A tyrosine on one of the target's helices lies at the heart of this site, with a histidine beside it and a glutamate in the loop just beyond. The target is an HNH endonuclease from Delftia, possibly a single domain of it, and the binder is a nanobody. All the structures and effects described here come from computer predictions, and none has been checked by experiment.

Target sequence: MNEEIERLRTALDYDPETGLLRWTKSMVGKKRRGDIAGSREKAGYRKLICFGKTYFVHRVAWMLHYGEPPPKIIDHINGVRDDNRIANLRGCTDSQNNMNRRPRRSGHGLKGVTNLPDGRFMAHVTKEGRSYYGGYFHTREAAARAYDFLAITHFGEFARLNFPDQRPTGHKES

Starting nanobody, numbered sequentially rather than by an antibody scheme: EVQLVESGGGVVQPGGSLRLSCVASRITVSSVPMAWYRQTPGNQRDWLATINTRGRLRYADSVKGRFTVSRDNAKNTVYLQMNSLRPEDTALYYCRDDSYGYWGQGTLVTVSS

Co-folded model of the target and the binder:
Amino acid sequence: MNEEIERLRTALDYDPETGLLRWTKSMVGKKRRGDIAGSREKAGYRKLICFGKTYFVHRVAWMLHYGEPPPKIIDHINGVRDDNRIANLRGCTDSQNNMNRRPRRSGHGLKGVTNLPDGRFMAHVTKEGRSYYGGYFHTREAAARAYDFLAITHFGEFARLNFPDQRPTGHKES
Amino acid sequence: EVQLVESGGGVVQPGGSLRLSCVASRITVSSVPMAWYRQTPGNQRDWLATINTRGRLRYADSVKGRFTVSRDNAKNTVYLQMNSLRPEDTALYYCRDDSYGYWGQGTLVTVSS
Repeated sequence: MNEEIERLRTALDYDPETGLLRWTKSMVGKKRRGDIAGSREKAGYRKLICFGKTYFVHRVAWMLHYGEPPPKIIDHINGVRDDNRIANLRGCTDSQNNMNRRPRRSGHGLKGVTNLPDGRFMAHVTKEGRSYYGGYFHTREAAARAYDFLAITHFGEFARLNFPDQRPTGHKES
Repeated sequence: EVQLVESGGGVVQPGGSLRLSCVASRITVSSVPMAWYRQTPGNQRDWLATINTRGRLRYADSVKGRFTVSRDNAKNTVYLQMNSLRPEDTALYYCRDDSYGYWGQGTLVTVSS
């Protein structure tokens, strides 16, 4: 894995602010130094071929940016699958998967709250088909408040909150 | 119950320096990539700097050479040292756990002549 990442670095450079990968040298075919790497496929993701292997651009972005193996799932936060800026990427780790191993109960009318099998509650916000993780809490109310803070981060003053009368000023909680 | 709490923001003259702190609770800052972002009114949050789990650093071109990220594992804290500040560095600064997507509340930096 580390050897694969370092090999990819010899051919590709990632710009976290634009989300683009570019070739650092001319490669086989029409791949010229400085060209944007990858092409958009039917589902909206970008894919490339490098050293005989097919990659999703967002997974290469993770590997080059963090220098670490990507998680099983990388979400595009805004739902735009070819927007690979680092701020738009979020992982789903093994600890999140482990937390969902036991049967869980549905939330009870509070937005962004999921009952966990161990009796805790998980806060998350969903935007354009993607979930953003807000933490684990001992009560539904605490998770719902964490959702409200996370929702303000993602939707600003137009966020639909569980506790609108307790809306923080935009400067303290986002 | 993961919390990230930024501090150290304030008003400073151009050319000045500030050091921001991000204290984490219920996560270990060395176990996930940690990053700093900033946001100006009407704009999205821009990535500034990353420290990965092994201490590898990356910086946005706009701050490279002026900003330094560091980590103190004993205090479970990530820092952003900001030098040679410019008026365009005025923003709300956020610490983020880049694996889980947790944000701090932000700390305001104003660079005013």

That tyrosine is Tyr66. At the outset it meets the nanobody's Pro33 in CDR1, Thr50 and Asn52 in CDR2, and Asp98 in CDR3. The framework takes part too, with Trp47 lying against the target's Pro16, His65 and Ile86.

The first mutant changes Thr50 to Asn in CDR2, and predicted binding is weaker. Threonine hydrogen-bonds to the target's His65 and rests against both His65 and Tyr66. Asparagine keeps the bond and the Tyr66 contact but no longer nestles against His65, and the nanobody moves, drawing its Arg58 off the target's Pro16. A polar amide probably fits these rings less well than a compact, branched side chain. Thr50 stays.

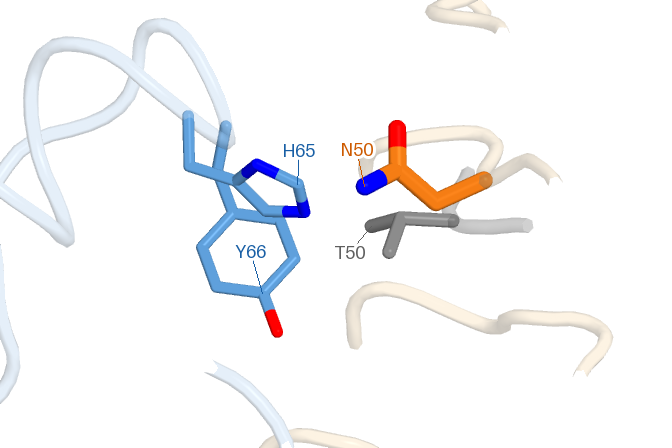
Thr50 to Asn beside His65 and Tyr66, with the old side chain in gray, the new one in orange and the target's residues in blue. Dashes in these pictures mark polar contacts in a single prediction; the description keeps to bonds found in a majority of the models.

Changing Thr53 to Arg, also in CDR2, is expected to help. Both residues lie against the target's Glu68 and bond to it through their backbone, but arginine replaces the threonine's side-chain hydrogen bond with a salt bridge. Pairing with the carboxylate is the likely benefit, and this mutant becomes the running best.

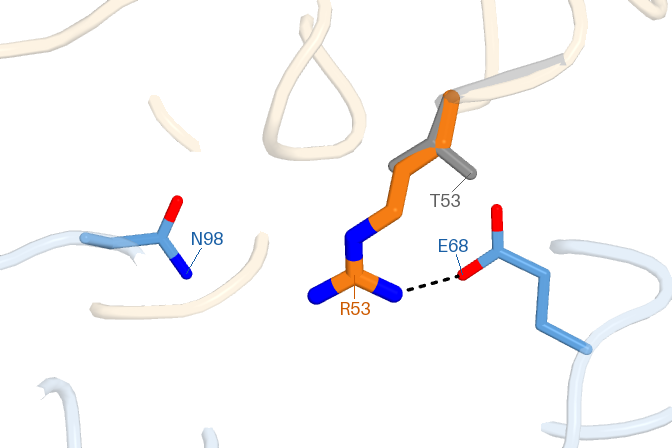
Thr53 to Arg with the target's Glu68 and Asn98, the old binder laid onto the new pose.

With Pro33 to Ile in CDR1, predicted binding is much stronger. Proline reaches only the target's Tyr66, whereas isoleucine also meets Trp62 and Glu68, apparently filling the space among them with nonpolar surface. The nanobody resettles as well: its Trp47 gains a hydrogen bond to His65 while Thr50 lets go of that residue, and its Gln44 gains one to the backbone of the target's Glu17. Ile33 is carried forward alongside Arg53.

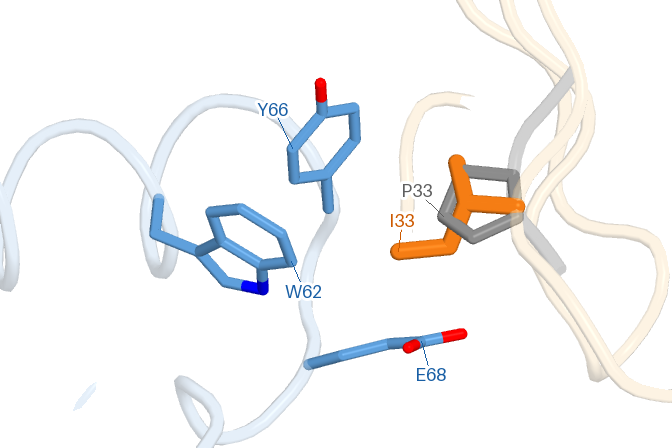
Pro33 to Ile among the target's Trp62, Tyr66 and Glu68.

In CDR3, Ser99 to Lys is expected to hurt badly. The main-chain hydrogen bond to the target's Gly91 survives, so the local contact does not explain the result. The losses are elsewhere, as the nanobody's Gln44, Arg58 and Arg96 each give up a hydrogen bond to the target's backbone. Serine is retained.

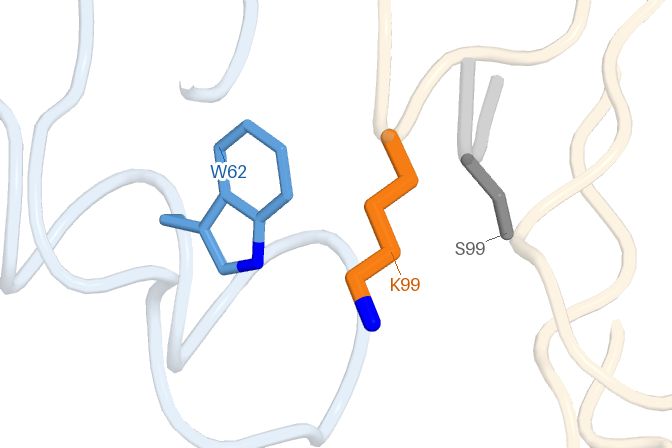
Ser99 to Lys, shown with the target's Trp62.

The next mutant combines Arg53 to Lys in CDR2 with Tyr100 to Ser in CDR3, and predicted binding is far weaker. Lysine stays against the target's Glu68 but, despite its charge, forms no salt bridge. Serine gives up the tyrosine's contact with the target's Cys92 and Thr93 and only grazes Arg90, Gly91 and Phe158. The nanobody also moves. Either mutation could be responsible, and neither is kept.

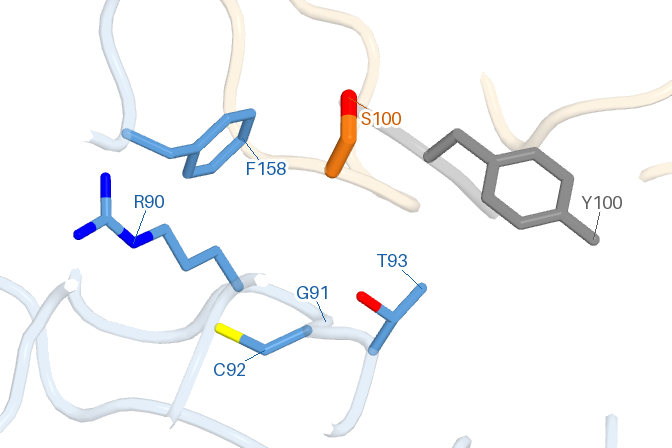
Tyr100 to Ser near the target's Arg90, Gly91, Cys92, Thr93 and Phe158.

Returning Arg53 to Thr while changing Arg58 to Leu, both in CDR2, also makes predicted binding much weaker. The salt bridge to the target's Glu68 reverts to a hydrogen bond. Leucine finds the target's Tyr66 but cannot reproduce the arginine's bonds to the side chain and backbone of His65, and in the altered pose the nanobody's Trp47 loses its bond to His65 too. Threonine at 53 has already compared poorly with arginine, so the leucine's share is uncertain. Both arginines remain.

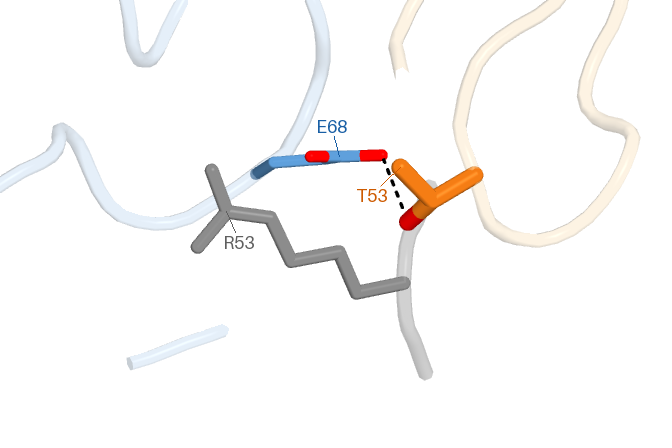
Arg53 to Thr next to the target's Glu68.

Thr50 to Val together with Arg54 to Ser, again in CDR2, is expected to help. By this stage Thr50 leans on the target's Tyr66 without bonding to His65, and valine makes the same contact with a methyl in place of the hydroxyl. Arg54 only brushes the target's Asn2 and Glu68, and serine only Glu68. Removing an unpaired hydroxyl beside a ring could be favorable, but the contacts hardly change and the two effects cannot be separated. Both mutations join the running best.

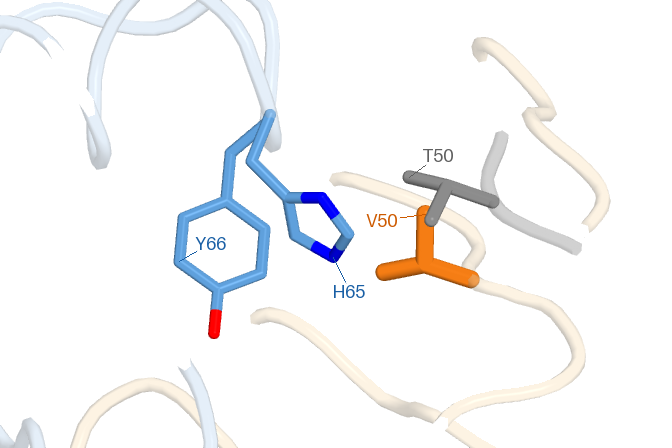
Thr50 to Val beside the target's His65 and Tyr66.

For Asn52 to His in CDR2, predicted binding is much weaker. Histidine preserves the hydrogen bond to the backbone of the target's Tyr66, but leans on that residue instead of Glu68. As the nanobody repositions, its Ile33 leaves the target's Trp62, and its Arg53 loses both its backbone bond to Glu68 and its close fit there. The ring seems too bulky to let its neighbors stay seated, and Asn52 stands.

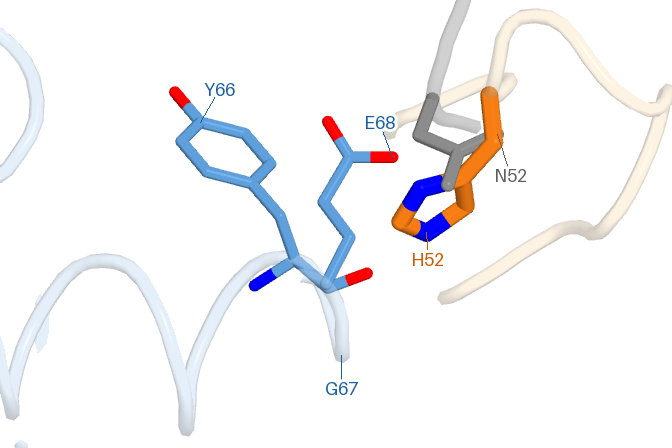
Asn52 to His alongside the target's Tyr66, Gly67 and Glu68.

Gly101 to Tyr in CDR3 is expected to hurt considerably. Glycine scarcely reaches the target's Arg90, while tyrosine lies against both Arg90 and Ile77. However, the nanobody's Asp46 parts from the target's Glu17, Trp47 loses its bond to His65, and Arg96 no longer rests on Ala87. Accommodating the ring may cost more than its new contacts return, so the glycine stays.

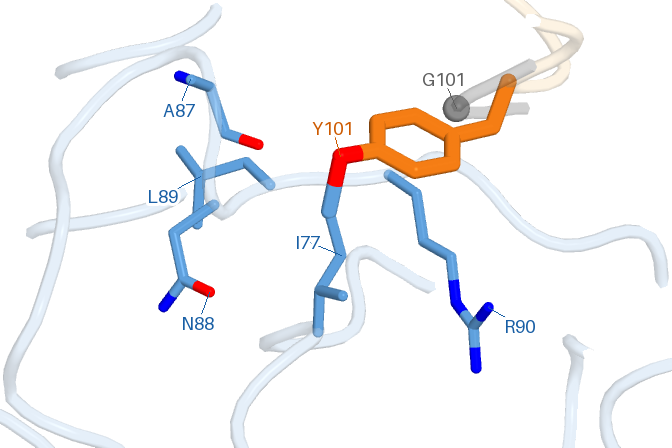
Gly101 to Tyr near the target's Ile77, Ala87, Asn88, Leu89 and Arg90.

Ser99 to Gln in CDR3 leaves predicted binding essentially unchanged. Like serine and lysine, glutamine holds the target's Gly91 through the main chain. Since a longer neutral side chain is tolerated, the trouble with lysine may be its charge more than its size. The running best keeps serine.

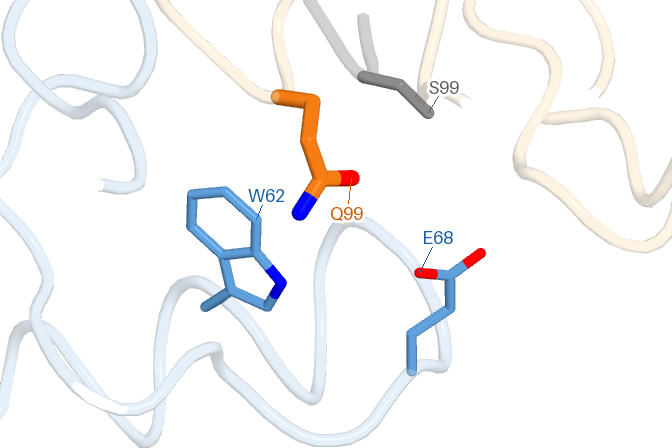
Ser99 to Gln with the target's Trp62 and Glu68.

Back in CDR1, Ile33 to Trp makes predicted binding far weaker. Isoleucine fits among the target's Trp62, Tyr66 and Glu68, but with tryptophan the nanobody cannot be placed reliably, so there are no new contacts to read. The indole is plausibly too large for the space, and it is not adopted.

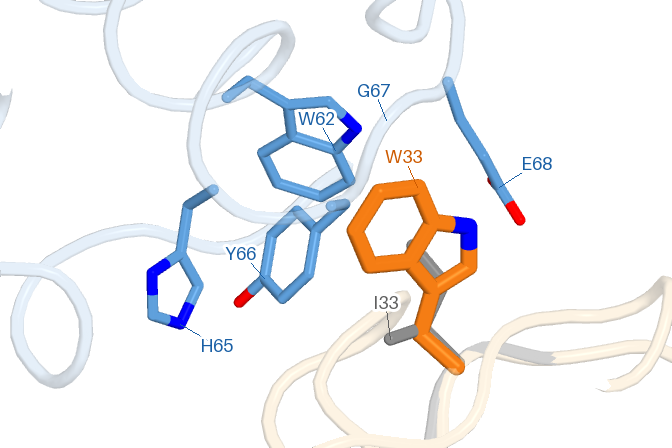
Ile33 to Trp, laid onto the earlier design's pose, with the target's Trp62, His65, Tyr66, Gly67 and Glu68.

Ile33 to Glu is likewise expected to hurt a great deal. Again no trustworthy binding arrangement emerges. In the isoleucine's place, a carboxylate would sit against aromatic rings and near the target's negatively charged Glu68, which is probably unfavorable on both counts. Isoleucine remains.

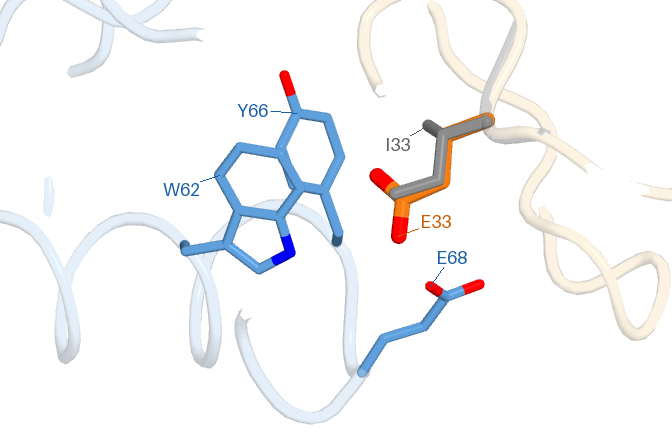
Ile33 to Glu, laid onto the earlier design's pose, with the target's Trp62, Tyr66 and Glu68.

With Ile33 to Thr, predicted binding is much weaker as well. Threonine still touches the target's Tyr66 and hydrogen-bonds to Glu68, but it misses Trp62, and the nanobody's Arg53 no longer lies snugly on Glu68. Proline also missed Trp62, which suggests that this position needs enough nonpolar reach to span both rings. The running best is unchanged.

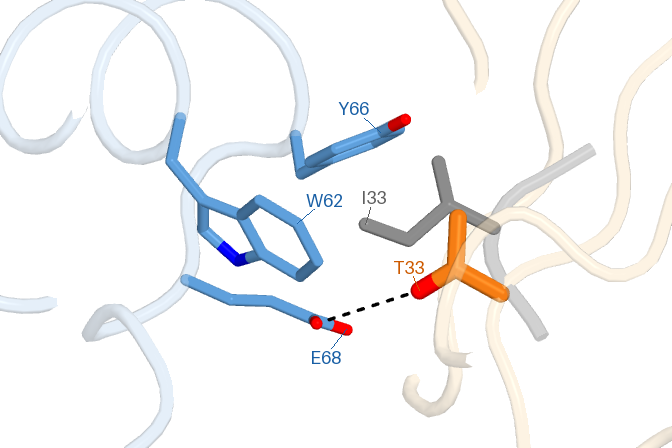
Ile33 to Thr among the target's Trp62, Tyr66 and Glu68.

Pairing Arg96 to Leu with Tyr102 to Gln in CDR3 is expected to hurt severely. Arg96 hydrogen-bonds to the backbone of the target's Ile86, Ala87 and Leu89, whereas Tyr102 only skims the target's Gln96. The mutant has no dependable placement on the target. Leucine's side chain cannot donate hydrogen bonds, which makes it the likelier cause, but neither mutation is tried alone. Both are set aside.

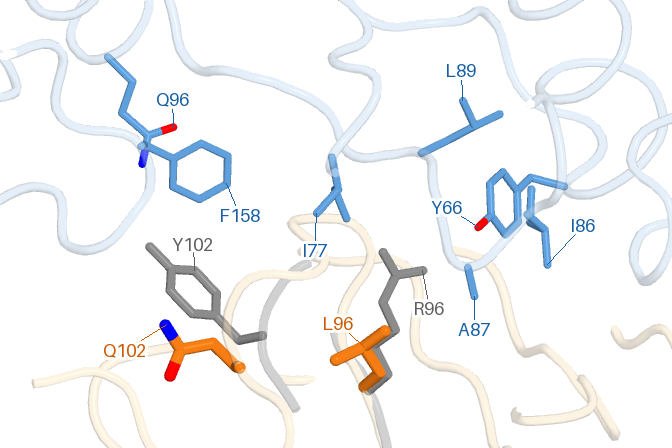
Arg96 to Leu and Tyr102 to Gln, laid onto the earlier design's pose, with the target's Tyr66, Ile77, Ile86, Ala87, Leu89, Gln96 and Phe158.

When Asn52 to Asp accompanies Arg56 to Lys in CDR2, predicted binding is far weaker. Aspartate loses the bond to the backbone of the target's Tyr66 and brings a negative charge close to Glu68. Lysine escapes the like-charge encounter between Arg56 and the target's Arg9, but finds no lasting partner. The nanobody's Trp47 also loses its bond to His65, and Arg53 its close fit on Glu68. Repulsion at 52 is a reasonable explanation, though the pair leaves it unproven, and neither mutation is taken up.

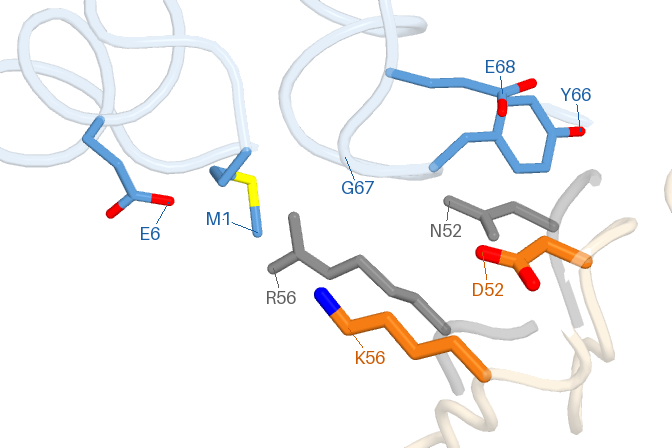
Asn52 to Asp and Arg56 to Lys with the target's Met1, Glu6, Tyr66, Gly67 and Glu68.

The best design overall therefore carries Pro33 to Ile, Thr50 to Val, Thr53 to Arg and Arg54 to Ser. Its interface is modelled with confidence, and its predicted binding is much stronger than that of the starting nanobody.

Final sequence: EVQLVESGGGVVQPGGSLRLSCVASRITVSSVIMAWYRQTPGNQRDWLAVINRSGRLRYADSVKGRFTVSRDNAKNTVYLQMNSLRPEDTALYYCRDDSYGYWGQGTLVTVSS

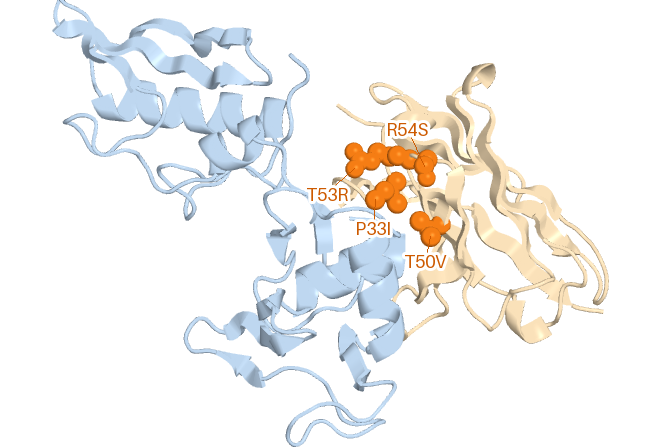
The whole final complex, with the target in pale blue, the binder in pale orange and the side chains that differ from the start as orange spheres.

Against this target, the predictions favor a close nonpolar fit around Trp62 and Tyr66, with positive charge facing Glu68. On the nanobody, that means a medium-sized hydrophobic residue at 33, where isoleucine outdoes every alternative tried, and arginine at 53. Position 52 appears to need a small neutral hydrogen-bond donor such as asparagine, and 50 a compact, branched residue, with valine favored in combination with serine at 54.

Around that core, the modelled interface rests on the nanobody's Trp47 and Arg58 at the target's His65, Asp98 at Tyr66, Arg96 along the backbone of Ile86, Ala87 and Leu89, and Tyr100 at Thr93. These seem worth preserving, although Arg58, Arg96 and Tyr100 are changed only in paired mutants, and Trp47 and Asp98 not at all. Position 99 binds through its main chain and accepts serine or glutamine. The predictions argue against acidic side chains near the target's Glu68, lysine at 99, and added rings at 33, 52 or 101, where extra bulk seems to unsettle the contacts already in place.